# Minibinder variants against a cyanobacterial single-stranded DNA-binding protein

A binder at this site on single-stranded DNA-binding protein 2, from Cyanophyceae, has to satisfy the backbone hydrogen-bonding groups of a β-strand while covering a hydrophobic sheet surface bordered by charged side chains. All structures and effects described here are model predictions, untested by experiment.

Target sequence: MNYINKVMLVGRCGQEPDLKFFESGAVKASISIAVRPPYRSEQALWFDLVAWGNQAEVIGNYVRKGTQIAITGEFGFDRWADKNSGTMRQKPVITINTIELLGSPRKEESTSTSAPNETQAVANANF

Starting binder: DRPGGYGAIFVFLAKDEREYAVFDRLFRRFVRRLKAGPLDPEEFAREVRRFLREVDRDLRALQ

In silico complex, binder last:
Amino acid sequence: MNYINKVMLVGRCGQEPDLKFFESGAVKASISIAVRPPYRSEQALWFDLVAWGNQAEVIGNYVRKGTQIAITGEFGFDRWADKNSGTMRQKPVITINTIELLGSPRKEESTSTSAPNETQAVANANF
Amino acid sequence: DRPGGYGAIFVFLAKDEREYAVFDRLFRRFVRRLKAGPLDPEEFAREVRRFLREVDRDLRALQ
Repeated sequence: MNYINKVMLVGRCGQEPDLKFFESGAVKASISIAVRPPYRSEQALWFDLVAWGNQAEVIGNYVRKGTQIAITGEFGFDRWADKNSGTMRQKPVITINTIELLGSPRKEESTSTSAPNETQAVANANF
Repeated sequence: DRPGGYGAIFVFLAKDEREYAVFDRLFRRFVRRLKAGPLDPEEFAREVRRFLREVDRDLRALQ
């Protein structure tokens, strides 16, 4: 019996996405996502997400710092041996299966007319 | 009052495609509500609990 691990996440991109282009032609996007639970969390939880291929390009084109996204993906670990020390290393990563952009501050200007400042949104209808 | 954004993470271990379909369908519904407009933290928390109740209900219906 194969189990399907699934992660479903809503959060905000904390930094500009990092894109890598490999000699094979593969494209990888890496993003850090802040998840702040809806009630009384003192600190955001941070997760490392990766995407490949077409989704990586979509992320590079449309996801910016502060963009809220909803994703489905699979939880796993990147493992490698440290070349200098030989010590095995690993980190948790979520590989994105699907991504959807939610009310994003995609504008170049400071404020959208449809949304108050995020601080005001946090006070009333925060996200 | 919490400045910044809100979020949630859900980790599921689906036995098969039927269970995955339940998670996917209900998560898409949850996302649709978020896109319909901003929710305050209490409304977001309520929607999260609603999503989890719906998942539990529908998974039980598969058994």

In the 63-residue starting design, the binder strand from A8 to A14 pairs with the target strand from I4 to V10. The binder's first helix lies across target M8, V10, A70 and T72, its second helix meets target P38, and its N-terminal loop runs past target R36. Each mutant is made from the best design so far and compared with it.

Mutant 1. D1->S leaves the ranking about the same. Neither aspartate nor serine makes a lasting target contact at the binder's N-terminus. A hydrogen bond appears between binder Y20 and target K6 without evident benefit, and the starting design stays.

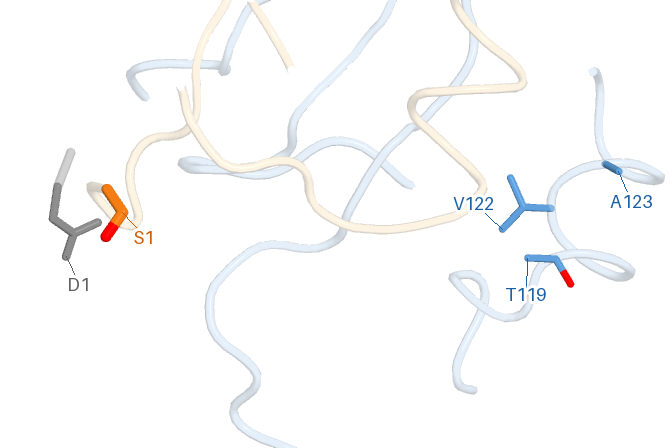
D1->S with target T119, V122 and A123, showing the old side chain in gray, the new one in orange and target residues in blue. These views use one predicted model apiece and draw its polar contacts as dashes; a bond that most other predictions lack is treated as absent in the text.

Mutant 2. F10->L ranks worse and is dropped. In the middle of the binder strand, phenylalanine pairs its backbone with target M8 and also packs against that residue. The leucine variant cannot be placed reliably, so the value of the broad aromatic ring is only an inference.

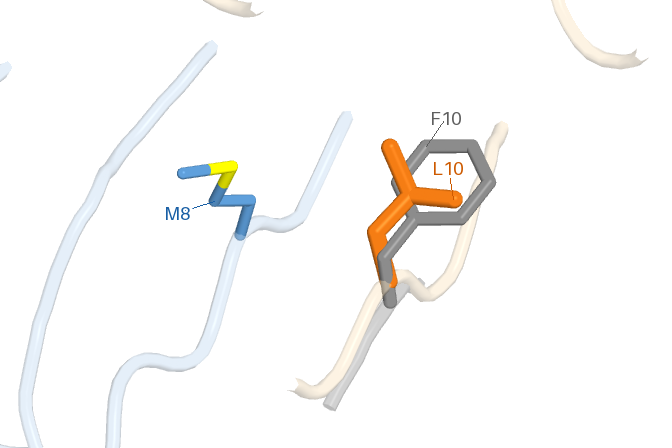
F10->L beside target M8.

Mutant 3. G7->V is less likely to bind, by the model, so glycine stays. This loop residue, just before the binder strand, makes a backbone hydrogen bond with target R36. Valine yields no dependable bound structure; its branched side chain may crowd the junction or restrict the backbone.

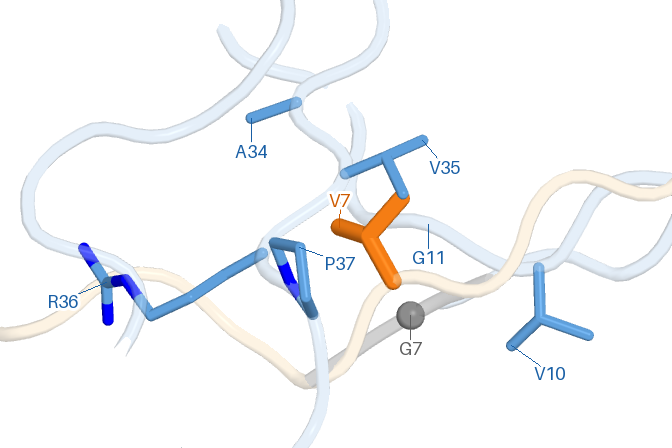
G7->V laid onto the earlier design's pose, with target V10, V35, R36 and P37.

Mutant 4. With L13->H, predicted affinity is essentially unchanged, and leucine is retained. At this strand position, packing against target Y3 and N5 gives way to a hydrogen bond to N5, while binder V11 loses touch with target V7. The polar gain may offset the lost packing.

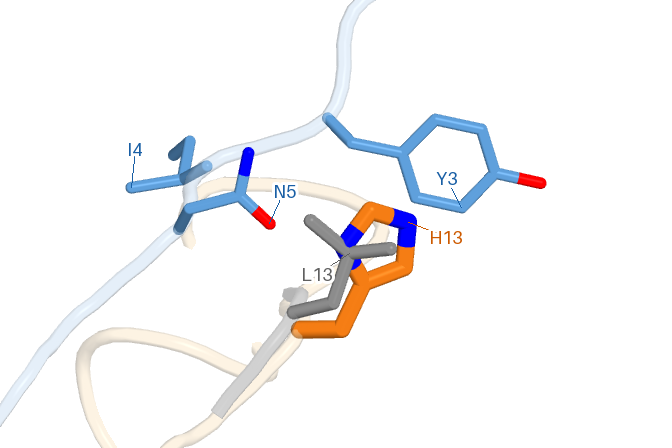
L13->H with target Y3, I4 and N5.

Mutant 5. P41->G ranks better and becomes the best design so far. Proline in the second helix rests against target P38, which glycine only grazes, but a salt bridge appears elsewhere between binder D24 and target K6. Removing the rigid ring may let the helices settle differently, since the local contact alone does not explain the gain.

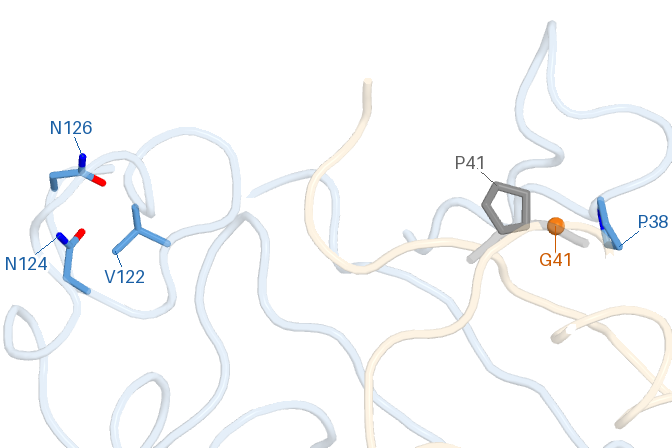
P41->G with target P38, V122, N124 and N126.

Mutant 6. R2->P is predicted to bind more tightly and is carried forward with G41. Arginine in the binder's N-terminal loop hardly reaches target R36, whereas proline packs against it. Proline may help by stiffening the loop and by removing a positive charge near another arginine.

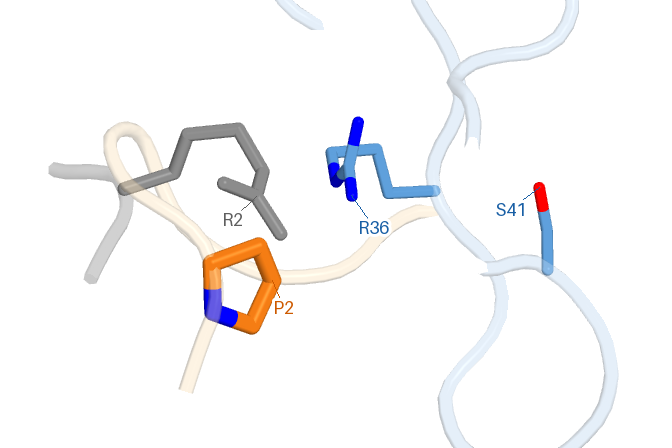
R2->P with target R36 and S41.

Mutant 7. The predicted effect of G5->N is neutral, and it is not kept. The loop glycine only brushes target R36; after mutation, both the asparagine and the backbone of binder G4 hydrogen-bond to target R12. However, binder P2 leaves target R36 and binder Y20 loses contacts with target I4 and K6, perhaps cancelling the gains.

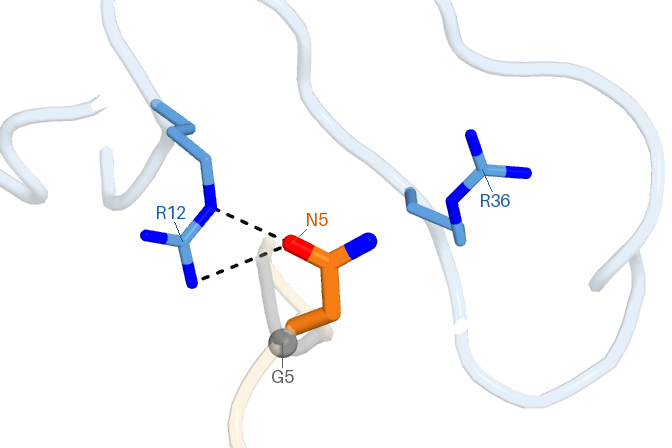
G5->N with target R12 and R36.

Mutant 8. G7->T ranks far worse and is discarded. Glycine's backbone bond to target R36 cannot be confirmed for threonine, because the modelled complex is too uncertain. Threonine branches next to the backbone as valine does, which suggests a shape problem that a hydroxyl does not relieve.

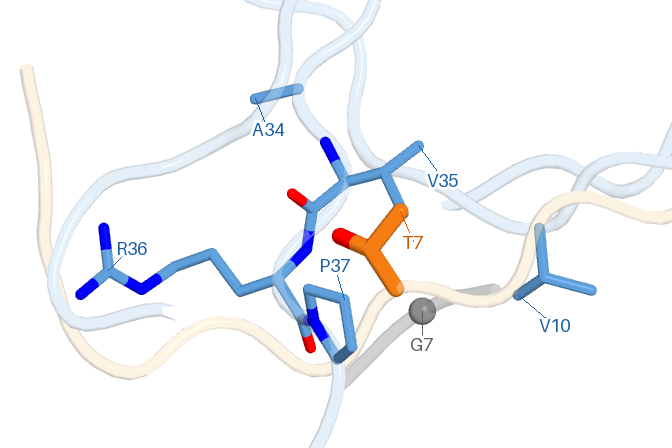
G7->T laid onto the earlier design's pose, with target V10 and A34 through P37.

Mutant 9. With K35->H, predicted affinity falls, so lysine stays. From the first helix, lysine forms a salt bridge with target E100 and packs against target L102. Histidine keeps that packing but offers E100 a hydrogen bond instead. Being mostly uncharged at neutral pH, it is probably a poorer partner for the carboxylate.

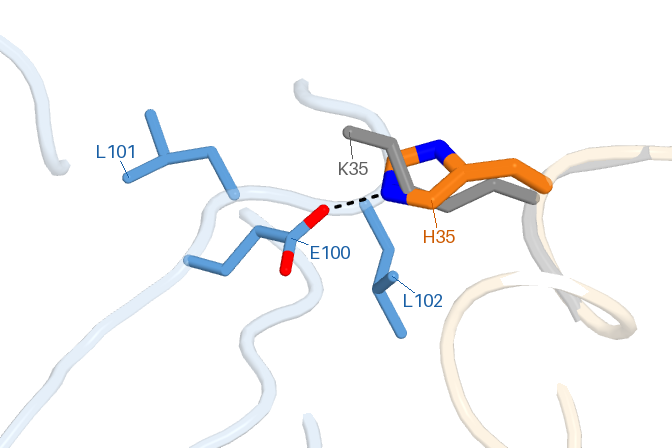
K35->H with target E100, L101 and L102, the old binder laid onto the new pose.

Mutant 10. D24->E ranks about level and is not adopted. Aspartate in the first helix lies against target K6 and forms a salt bridge with it. The longer glutamate merely skims target M8, and binder Y20 loses its packing with target I4. The salt bridge thus seems dispensable, a reason not to credit it for the gain in mutant 5.

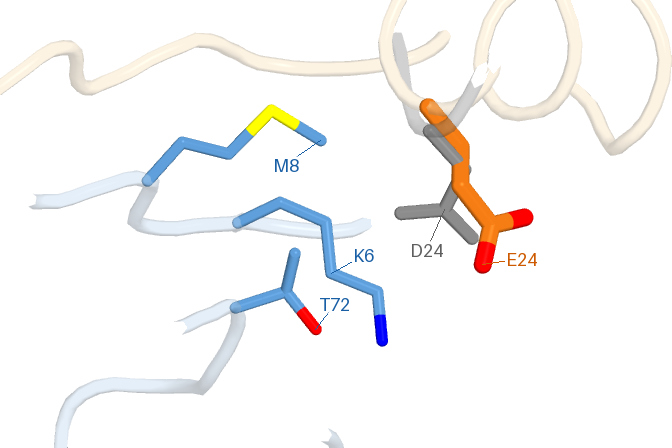
D24->E with target K6, M8 and T72.

Mutant 11. Y6->Q is predicted to bind much more weakly and is dropped. The loop tyrosine packs against target P37 and P38. Glutamine keeps the backbone hydrogen bond to target Q68 and adds one to target R36, but the proline packing disappears, as does binder P2's contact with R36. New contacts from binder F27 to target I71 and binder F44 to target V10 do not compensate, suggesting that an aromatic face suits these prolines.

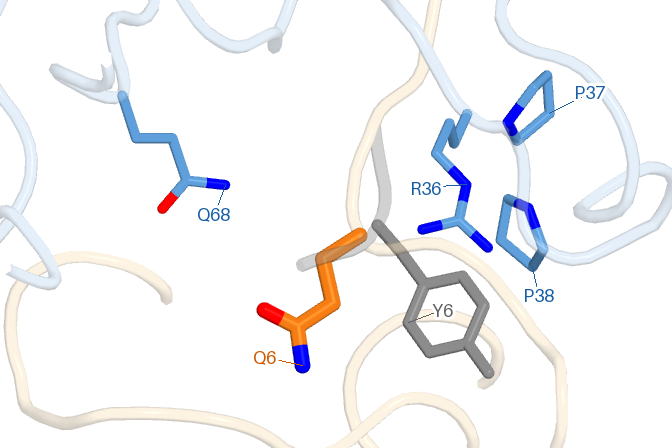
Y6->Q with target R36, P37, P38 and Q68.

Mutant 12. V31->F has a large negative predicted effect, and valine is retained. In the first helix, valine sits against target A70. The model finds no trustworthy arrangement with phenylalanine, plausibly because the ring is too bulky for the space between helix and sheet.

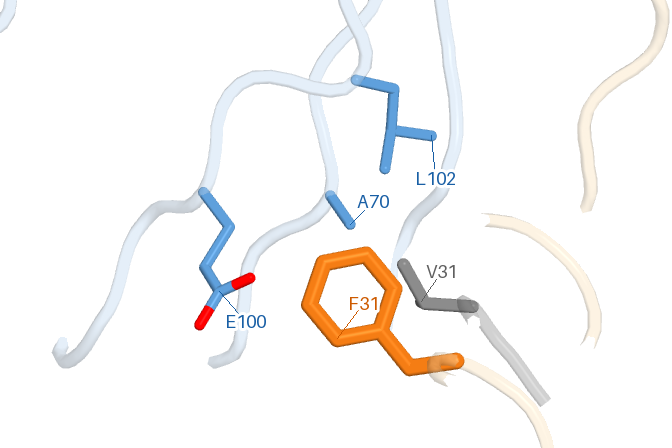
V31->F with target A70, E100 and L102.

Mutant 13. With Y20->V, predicted affinity rises, and V20 joins P2 and G41 in the best design so far. Valine in the first helix preserves tyrosine's packing against target I4 and K6 while giving up hydrogen bonds to target K6 and N97. Binder V11 also gains contact with target F75. A compact side chain may seat the binder better than those polar bonds do.

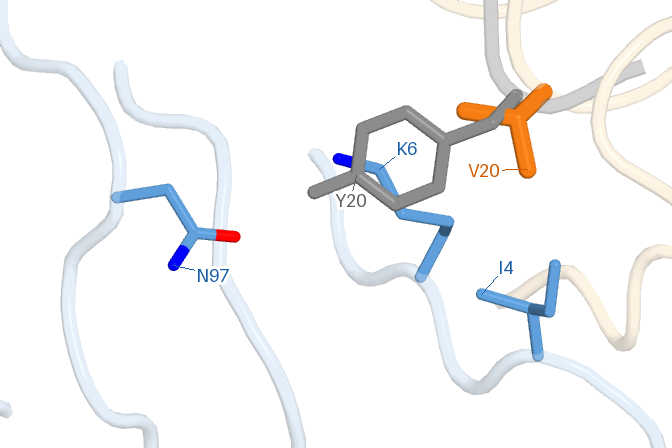
Y20->V with target I4, K6 and N97.

Mutant 14. F44->M makes no appreciable difference to the ranking, so phenylalanine stays. Both residues reach target P38 from the second helix, suggesting that a flexible hydrophobic chain can stand in for the ring. Binder I9 and V11 lose contact with target V7 and F75, respectively, at no clear cost.

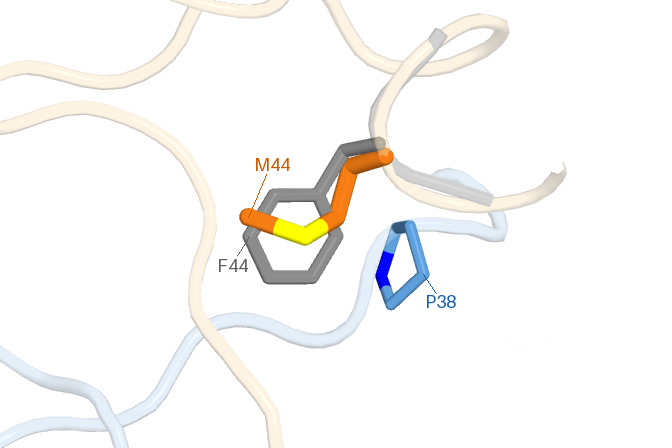
F44->M beside target P38.

Mutant 15. G7->E is far less likely to bind, by the model, and is rejected. Glutamate packs against target V35 and R36, forms a salt bridge with R36 and hydrogen-bonds to its backbone. Yet glycine's backbone-to-backbone bond is gone, and the binder shifts. Binder Y6 trades packing on target P38 for Q68, while binder P2 and V11 lose target R36 and F75. As with valine and threonine, making room for a side chain here appears costly.

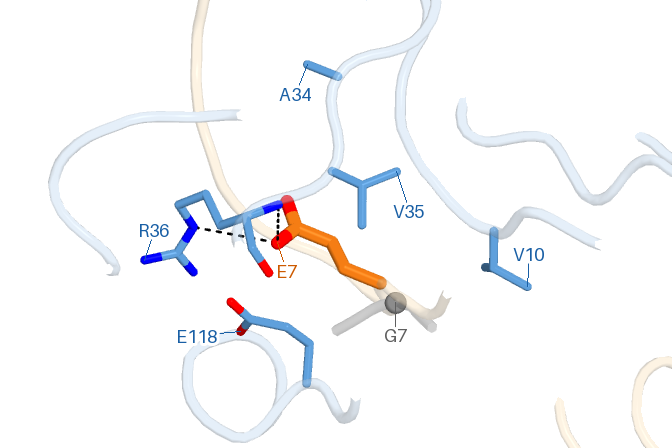
G7->E with target V10, V35, R36 and E118, the old binder laid onto the new pose.

Mutant 16. Predicted affinity holds steady with V11->W, which is not carried forward. Valine on the binder strand touches target F75; tryptophan keeps that contact, adds target V7 and hydrogen-bonds to target N5. There seems to be room for bulk here, though the added contacts bring no predicted advantage.

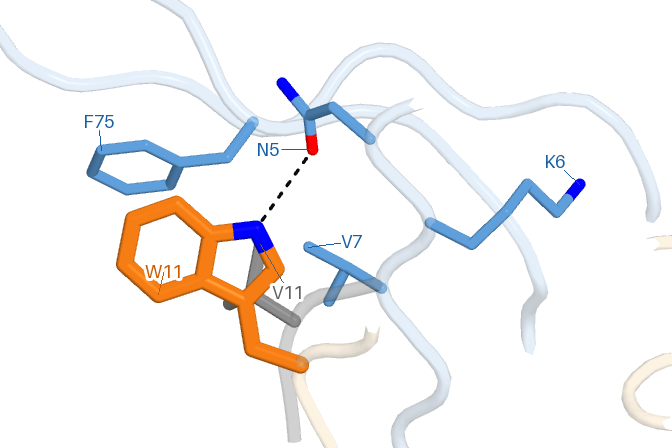
V11->W with target N5, K6, V7 and F75.

Mutant 17. F27->V ranks far worse and is set aside. From the first helix, phenylalanine spans target M8, V10, A70 and T72, while valine reaches only M8 and T72. Binder F12 moves its packing from target M8 to K6, and binder F30 and V31 pick up target M8 and E100. These adjustments apparently cannot replace a ring covering the hydrophobic patch.

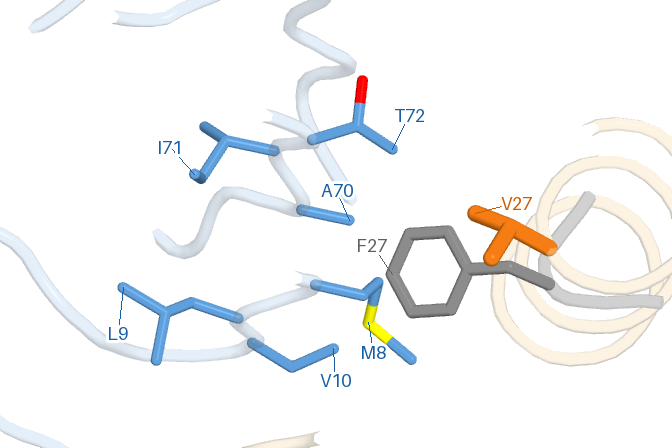
F27->V with target M8, V10, A70 and T72.

Mutant 18. P2->D is predicted to bind more weakly, so proline remains. Its packing against target R36 is lost, and aspartate finds no stable partner despite a charge complementary to arginine. The backbone of binder G4 gains a hydrogen bond to target R12, while binder V11 loses target F75. Since proline outranks both charged residues, its shape probably matters more than charge.

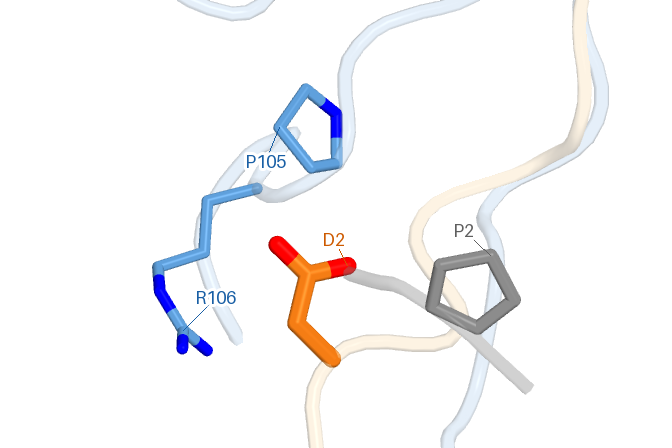
P2->D with target P105 and R106, the old binder laid onto the new pose.

Mutant 19. The predicted effect of A14->M is negative, and alanine stays. At the end of the binder strand, methionine keeps the backbone pairing with target I4 and adds packing against target K6. Binder V20 loses its own contact with K6, and binder V11 loses target F75, so the longer chain may displace a useful neighbour.

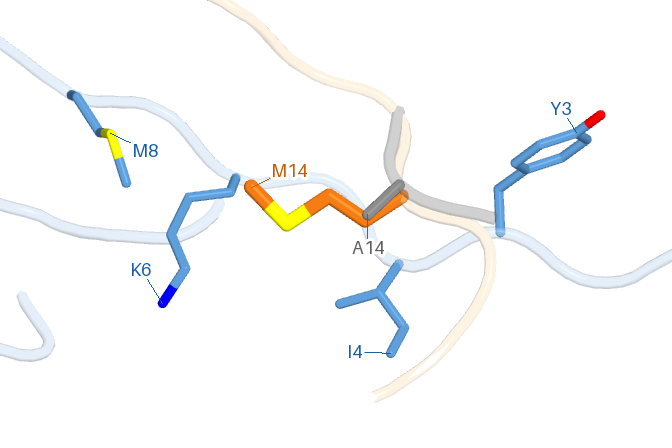
A14->M with target Y3, I4, K6 and M8.

The best design overall is mutant 13, which carries R2->P, Y20->V and P41->G. It ranks far better than the start, and its interface is modelled with confidence.

Final binder: DPPGGYGAIFVFLAKDEREVAVFDRLFRRFVRRLKAGPLDGEEFAREVRRFLREVDRDLRALQ

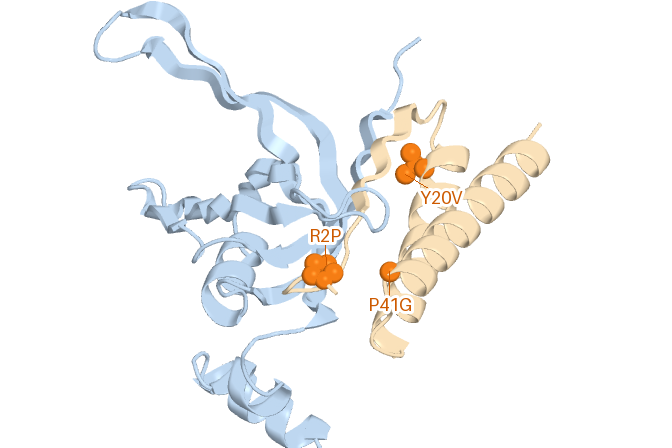
The final complex, with the target pale blue, the binder pale orange and side chains that differ from the start as orange spheres.

For this target, the predictions favor a binder strand whose A8, F10, F12 and A14 pair with the backbone of target V10, M8, K6 and I4, backed by a hydrophobic helix face. Among the binder residues compared, they prefer phenylalanine at 10 and 27 over the patch around target M8, tyrosine at 6 against target P38, and lysine at 35 beside target E100. Compact residues are favored elsewhere on the binder: glycine at 7 and 41, proline at 2, alanine at 14, and valine at 20 and 31.

Binder positions 1, 5, 11, 13, 24 and 44 each tolerate the one alternative tried. The predictions weigh most heavily against adding a side chain at 7, putting a bulky ring at 31, or removing the ring at 6 or 27, even where new contacts form in exchange.